# Reshaping a nanobody against a CBS domain-containing protein

The target, a CBS domain-containing protein from Microcoleaceae: MSTTIYDNQHLLEQAIDLKPPVLPPDTPLKVAIAAMTEASASCVLIAFERQPIGILTERDVVEITASEIPLAGLTISEVMTQQDI

The starting nanobody: QVQLVESGGGLVQAGGSLRLSCAASGRTSSLKTMGWFRQAPGKEREIVGAIYWRIGIIYYADSVRGRVTISRDYAQNTVYLQMNSLKPEDTAVYYCAASPRFVKLRHIELSPDVYWGQGTQVTVSS

The predicted pose of the binder on its target:
């Protein structure tokens, strides 16, 4: 009983501790999508010179896939939402 | 919140040229698509063309293809519509639209978060 309660709380804390990948802006879009999947993350963060500069979400990827935009030849800096100061 | 301001409209003779500008201000860093629409008196608003802001892929409506060019200036947060070989049927109020979403360019007006400018009048005399 106590072991079951402890295990459940520990498991919940592990699930909350997932963090999105942090990628450089010249990362190919296909590579970023793979990184998102491998990390089980809903987004990736884009950083340049140790500064966060943007975010790319699963929703962005779904919208891009459903649009006229080819996946090949794009970097995440071209599709990210920029983080202005 | 994003504000869009069109400029560059006016009176021009048929066969002439005109360049419209749409300057975006406010929270513009999230914008993904921008486009141009027009509405002639008594007619429904129609798309002229649209662009994926950073990617640079452009759509042009059949009614204007070959006569217009869309371009943008990142530093000024401005999209342009260059119109050549103007015809009296091009007379309309021209509107700028922008969306924070990657929507199909020909349907940018259906985006849930679309922003519109106030419009600029273009009058083409014969």
């Amino acid at each position: 009983m106590s072991t079951t309660i402890y295990d459940n709380q520990h498991l919940l804390e592990q699930a909350i501790d997932l963090k999105p990948p942090v990628l450089p802006p010249d990362t190919p879009l296909k590579v970023a999508i793979a990184a998102m999947t491998e990390a089980s993350a809903s987004c990736v963060l884009i950083a340049f010179e140790r500064q966060p500069i943007g975010i790319l979400t699963e929703r962005d990827v779904v919208e891009i896939t459903a649009s006229e935009i080819p996946l090949a030849g794009l970097t995440i800096s071209e599709v990210m939402t920029q983080q202005d100061i | 919140q994003v504000q869009l301001v069109e400029s560059g409209g006016g009176l021009v003779q048929a066969g002439g040229s005109l360049r419209l500008s749409c300057a975006a201000s406010g929270r513009t860093s999230s914008l993904k698509t921008m486009g141009w629409f027009r509405q002639a008196p008594g007619k429904e608003r129609e798309i002229v063309g649209a662009i994926y802001w950073r990617i640079g892929i452009i759509y042009y409506a059949d009614s204007v293809r070959g006569r217009v060019t869309i371009s943008r200036d990142y530093a000024q947060n401005t999209v342009y519509l260059q119109m050549n070989s103007l015809k009296p049927e091009d007379t309309a109020v021209y509107y700028c639209a922008a969306s924070p979403r990657f929507v199909k360019l020909r349907h940018i007006e259906l985006s849930p978060d679309v922003y519109w400018g106030q419009g600029t009048q273009v009058t083409v005399s014969s």

The target site spans helical residues from Asp60 to Ser67 and Ser77 to Val79, plus loop residues including Glu68, Ile69, Leu74, Thr81, Gln82 and Asp84. Numbering is sequential along each chain, not by an antibody scheme. All structures and effects on binding are computed, not measured. Each step changes the template, the best nanobody so far.

## 1. S29Q and L105V

The binder's Ser29, in CDR1, hydrogen-bonds to target Asp84 and the Gln82 backbone; the backbone of Leu105, in CDR3, bonds to target Glu68. The mutant's predicted binding is diminished, so the template stands. Gln29 only packs on Gln82 and Val105 grazes Glu68; either loss of hydrogen bonding could be responsible.

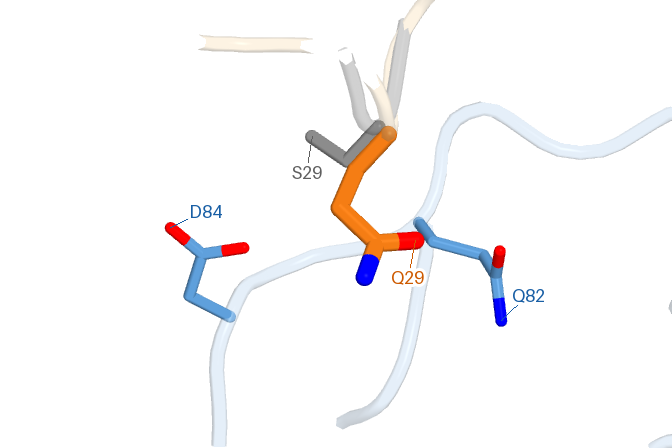
S29Q near Gln82 and Asp84, with the old side chain gray, the new orange and target residues blue. Dashes in these pictures mark polar contacts in a single prediction; the text follows the consensus of the predictions, so the two can differ.

## 2. Y52E

Tyr52, in CDR2, hydrogen-bonds to target Glu68 and packs on Ile69. The variant's modelled grip is looser than before. Glu52 still touches Ile69, but its bond to Glu68 is gone, and the binder's Phe102 leaves Ile69. A carboxylate probably suits this acidic and hydrophobic spot poorly, even though binder Lys104 gains a salt bridge to Glu68.

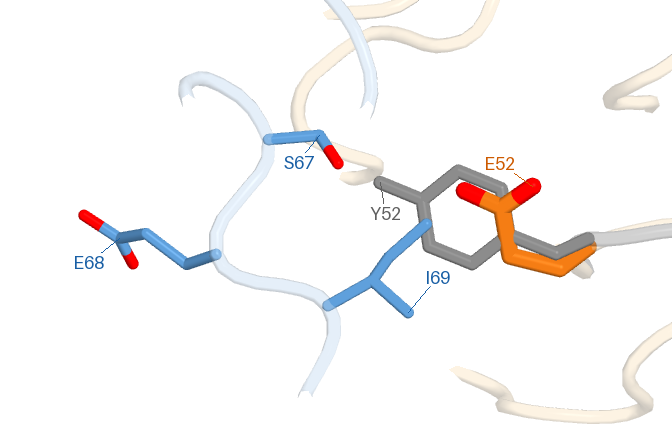
Y52E with target Ser67, Glu68 and Ile69.

## 3. S29R, K32D and V103I

Ser29 holds target Gln82 and Asp84, Lys32 salt-bridges to target Asp60 and hydrogen-bonds to Thr81, and Val103 has no lasting contact. The expected effect on affinity is strongly detrimental. No reliable pose emerges; placing an acid opposite Asp60 is one plausible cause.

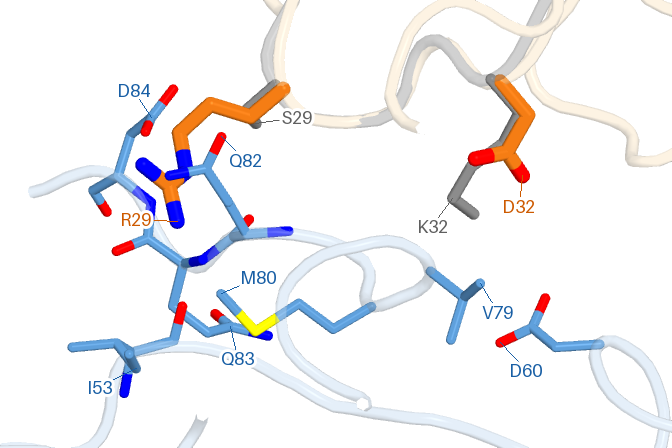
S29R and K32D laid onto the template's pose, near target Asp60, Gln82 and Asp84.

## 4. R54H, I55Y and K104N

Arg54 hydrogen-bonds to target Gln82 and the Ser77 backbone, and lies against Glu78. Ile55 packs on target Ile69, Leu74 and Val79, and Lys104 on Glu68. Predicted binding is greatly diminished, and the placement becomes uncertain. Histidine may lack arginine's reach, and tyrosine may crowd the hydrophobic patch.

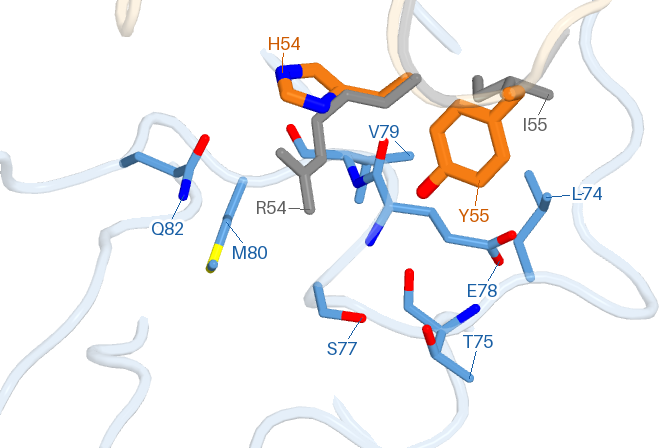
I55Y and R54H laid onto the template's pose, near target Leu74, Glu78 and Val79.

## 5. Y52F and R54D

Tyr52 bonds to target Glu68, and Arg54 to Ser77 and Gln82. The modelled grip is far looser, with no settled pose. Phenylalanine lacks the hydroxyl, and aspartate would bring negative charge toward target Glu78; their effects cannot be separated.

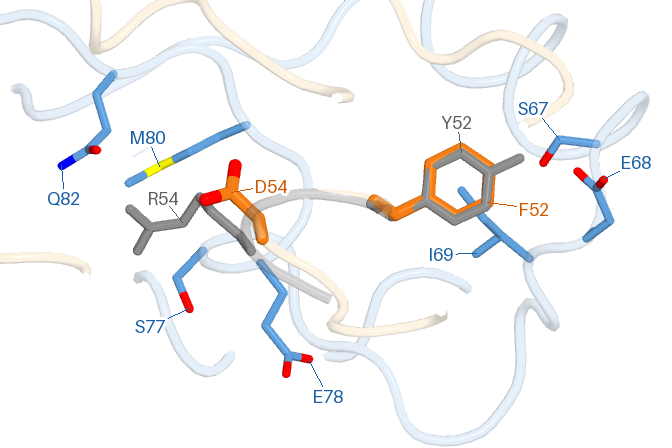
R54D and Y52F laid onto the template's pose, near target Glu68, Glu78 and Gln82.

## 6. R54S, I55R and L105F

Arg54 reaches target Ser77 and Gln82, Ile55 covers the hydrophobic patch, and the Leu105 backbone bonds to target Glu68. The computed effect on affinity is severely detrimental. The docking is unreliable, perhaps because serine is too short and arginine puts charge against nonpolar residues.

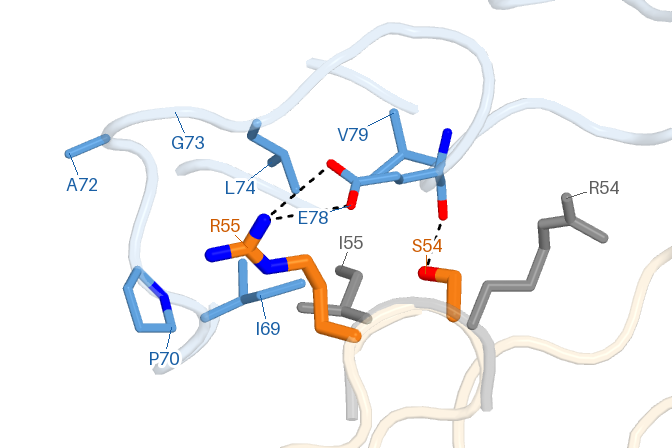
I55R and R54S with target Ile69, Leu74, Glu78 and Val79.

## 7. I55K, F102H and L105Y

Ile55 and Phe102 share target Ile69 and Val79. Phe102 also packs on target Ile64 and Glu63, bonding to the latter through its backbone, while Leu105 holds Glu68. Predicted binding is diminished. No clear pose remains, and making both hydrophobic contacts polar is a likely cost.

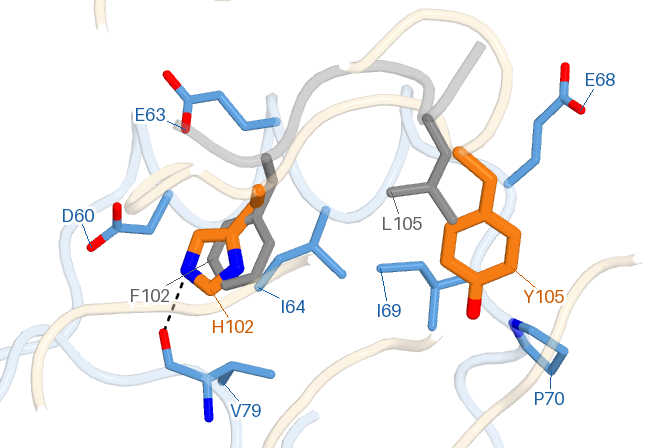
F102H and L105Y with target Glu63, Ile64, Glu68 and Ile69.

## 8. S29D and K32I

Ser29 bonds to target Gln82 and Asp84, Lys32 to Asp60 and Thr81. The modelled grip is much looser, and the binder cannot be placed with confidence. Isoleucine cannot form the salt bridge, and Asp29 might repel Asp84.

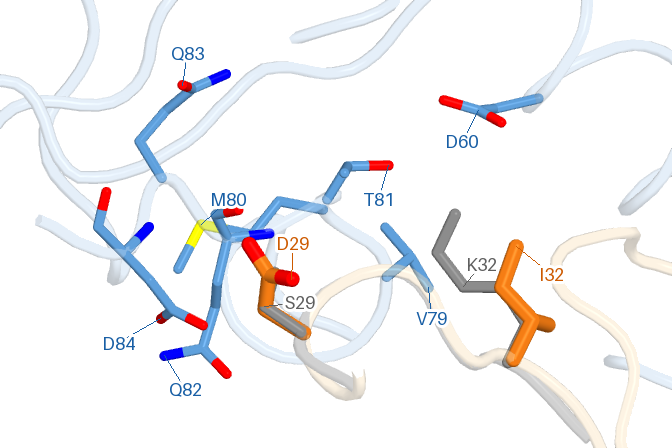
S29D and K32I laid onto the template's pose, near target Asp60, Thr81 and Asp84.

## 9. Y52F, I55F and R101Q

Tyr52 and Ile55 both touch target Ile69. Arg101 salt-bridges to target Glu63 but sits near the like charge of target Arg59. The expected effect on affinity is strongly detrimental. Without a dependable pose, a lost hydroxyl, extra bulk at 55 and a lost salt bridge all remain suspects.

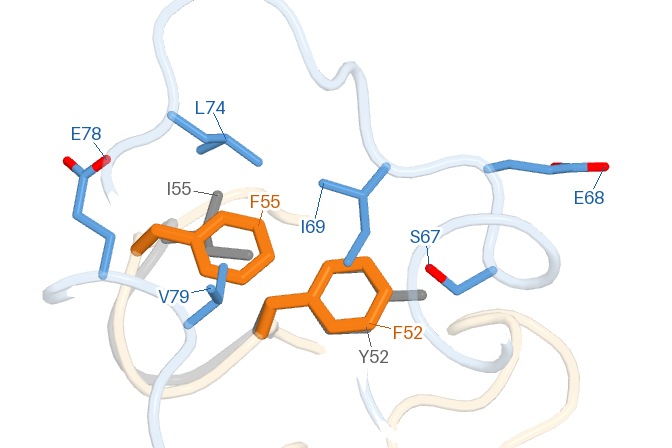
I55F and Y52F with target Glu68, Ile69, Leu74 and Val79.

## 10. S29Y, S30N and R101D

Ser29 bonds to target Gln82 and Asp84, Ser30 brushes Thr81, and Arg101 pairs with Glu63. Predicted binding is diminished. Tyr29 keeps only packing on Gln82, Asn30 still brushes Thr81, and Asp101 faces Glu63 with like charge. These costs apparently outweigh new contacts from binder Phe102 and Lys104 to target Ser67 and Glu68.

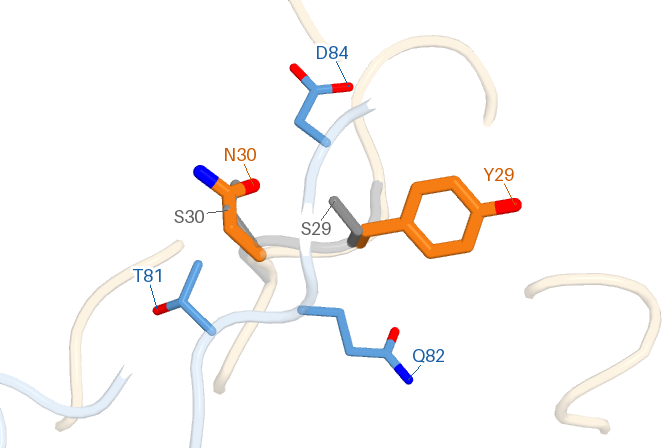
S29Y and S30N with target Thr81, Gln82 and Asp84.

## 11. I57Y and F102I

Ile57 grazes target Pro70, while Phe102 packs on Glu63, Ile64, Ile69 and Val79. The modelled grip is looser, and the pose is in doubt. Isoleucine may not fill the ring's space, though Tyr57 could also contribute.

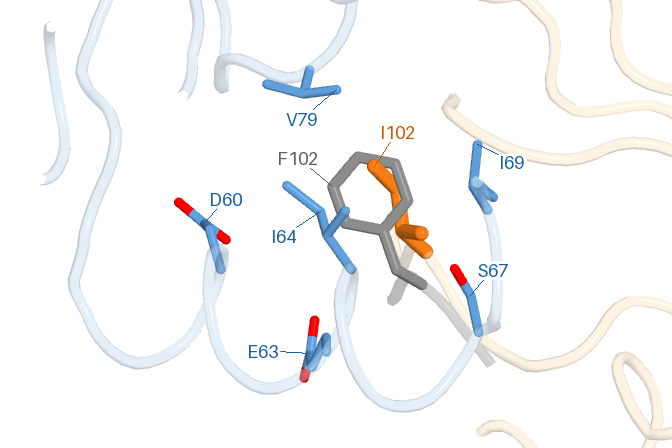
F102I with target Glu63, Ile64, Ile69 and Val79.

## 12. R54Y, I55V and R101E

Arg54 lies along target Glu78, Ile55 on the hydrophobic patch, and Arg101 against Glu63. The computed effect on affinity is severely detrimental, with no trustworthy pose. Swapping two positive charges for a neutral ring and an acid probably suits this acidic surface badly, and valine offers less packing.

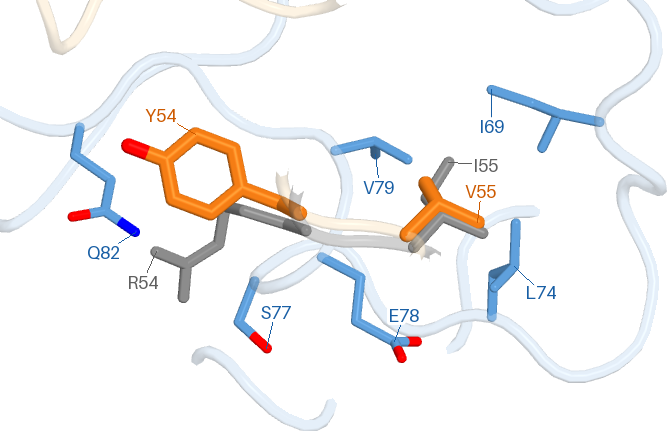
I55V and R54Y with target Leu74, Glu78, Val79 and Gln82.

## 13. S29T, K32R and F102I

Ser29 holds target Gln82 and Asp84, Lys32 holds Asp60 and Thr81, and Phe102 rests on Ile64, Ile69 and Val79. Predicted binding is greatly diminished. The placement is unresolved despite conservative chemistry, suggesting that shape matters at one or more of these positions.

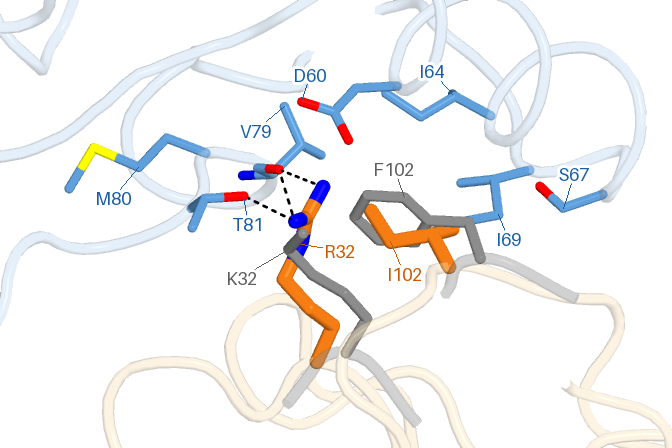
F102I and K32R with target Asp60, Ile64, Val79 and Thr81.

## 14. Y52W and I57F

Tyr52 contacts target Glu68 and Ile69, and Ile57 just reaches Pro70. The modelled grip is looser. Trp52 packs on target Ser67 and Ile69 without the Glu68 bond, Phe57 finds no stable partner, and binder Ser29 loses Gln82. The larger rings may shift the whole binder.

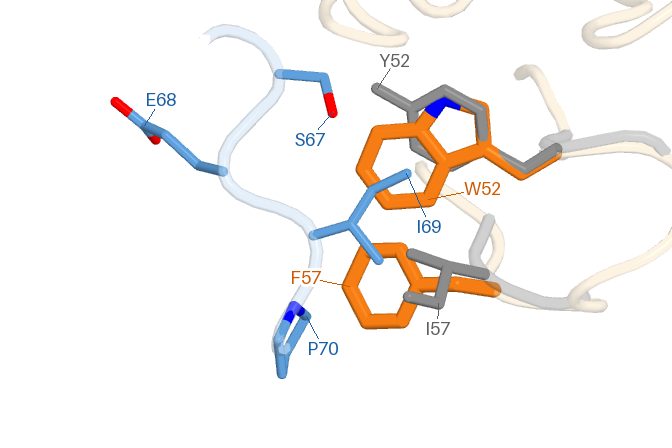
Y52W and I57F with target Ser67, Glu68, Ile69 and Pro70.

## 15. S29G

Ser29 packs on target Gln82 and bonds to its backbone and to Asp84. The expected effect on affinity is beneficial, and this becomes the template. Gly29 gives up Asp84 but makes a backbone-to-backbone hydrogen bond with Gln82. Having no side chain probably lets the main chains meet, consistent with the poorer showing of every variant carrying a larger residue here.

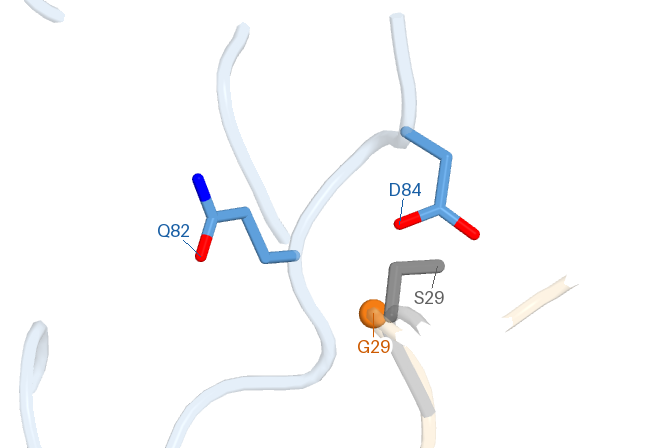
S29G with target Gln82 and Asp84.

## 16. R27Y, S30A and R101H

Arg27 grazes target Asp84, Ser30 grazes Thr81, and Arg101 pairs with Glu63 beside target Arg59. Predicted binding is enhanced, and all three changes carry forward. Tyr27 packs on Asp84, Ala30 brushes Thr81 and Gln82, and His101 hydrogen-bonds to Glu63 without the like-charge encounter. Binder Val103 and Lys104 also gain contacts with target Ser67. Reduced repulsion may help, but no change is isolated.

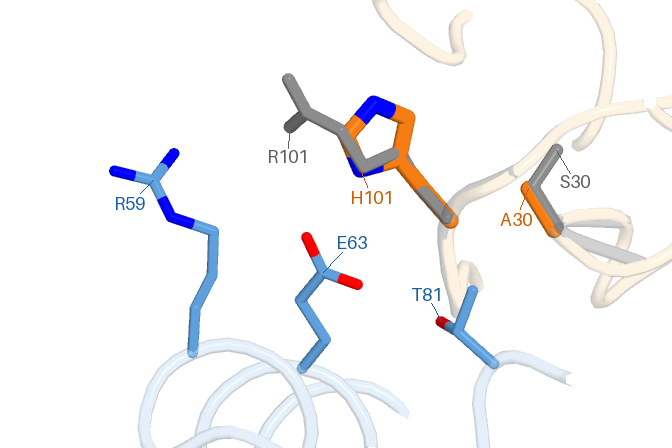
R101H and S30A with target Arg59, Glu63 and Thr81.

## 17. I55D, F102L and K104G

Ile55 and Phe102 cover the target's hydrophobic patch, the Phe102 backbone bonds to Glu63 and Ser67, and Lys104 packs on Ser67. The modelled grip is far looser, with no convincing pose. An acid on that patch, a lost ring and a more flexible CDR3 could each contribute.

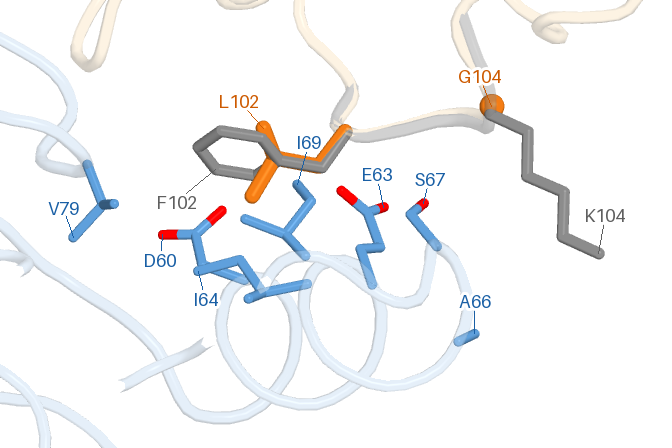
F102L and K104G laid onto the template's pose, near target Glu63, Ile64, Ser67 and Ile69.

## 18. I57R and L110T

Ile57 lightly touches target Ile69 and Pro70; Leu110 has no persistent contact. The computed effect on affinity is beneficial, and both changes join the template. Arg57 touches the same residues just as lightly and Thr110 stays clear, so the contacts do not explain the gain.

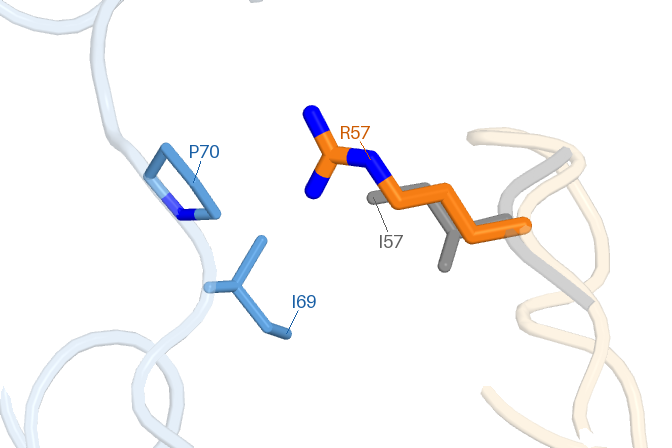
I57R with target Ile69 and Pro70.

## 19. R106W

Arg106, in CDR3, makes no steady contact with the target. Predicted binding is essentially preserved, and the template keeps arginine. Trp106 finds no partner either, which probably explains the indifference.

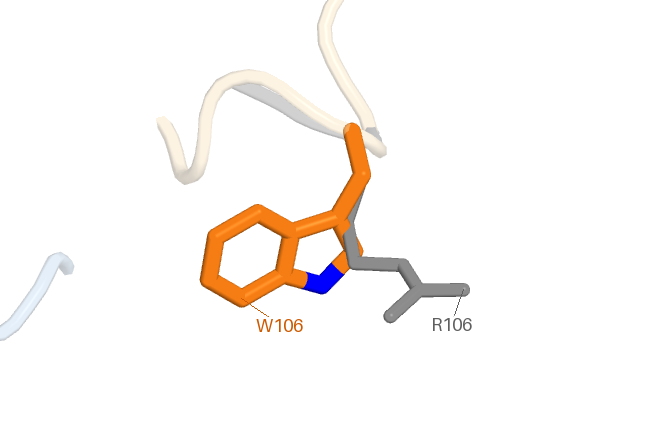
R106W, with no target residue close enough to draw.

## What this target wants

The best design comes from step 18 and carries R27Y, S29G, S30A, I57R, R101H and L110T. Its predicted binding is far better than at the start, with a confidently modelled interface.

Its sequence: QVQLVESGGGLVQAGGSLRLSCAASGYTGALKTMGWFRQAPGKEREIVGAIYWRIGRIYYADSVRGRVTISRDYAQNTVYLQMNSLKPEDTAVYYCAASPHFVKLRHIETSPDVYWGQGTQVTVSS

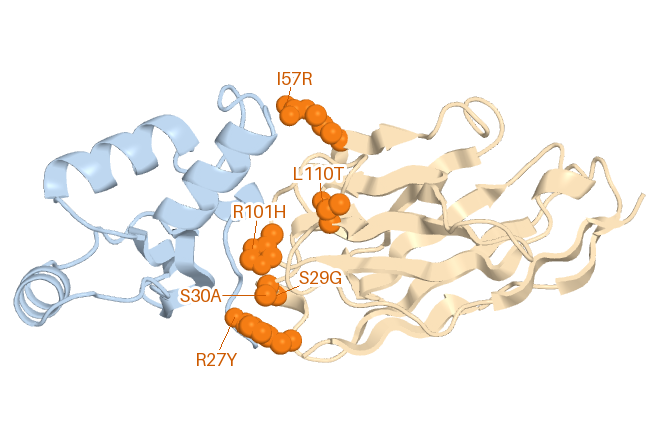
The final complex, with target pale blue, binder pale orange and changed side chains as orange spheres.

The predictions favor a hydrophobic center, with binder Ile55 and Phe102 covering target Ile64, Ile69, Leu74 and Val79, and Tyr52 leaning on Ile69. Around it they favor positive side chains facing target acids: Lys32 at Asp60, Lys104 at Glu68, and Arg54 along Glu78, hydrogen-bonding to Gln82 and the Met80 backbone. Histidine at binder position 101 bonds to target Glu63 without arginine's unfavorable approach to Arg59.

Backbone contacts complete the interface. Glycine at 29 meets target Gln82, beside Tyr27 on Asp84, and binder residues 102 to 104 all hydrogen-bond to target Ser67.

The predictions argue against acids facing the target's carboxylates, bulk at 29, and charge or altered shape at 55 and 102. Only Y52E, S29G and R106W were tried alone, so the other preferences rest on combined changes and modelled contacts.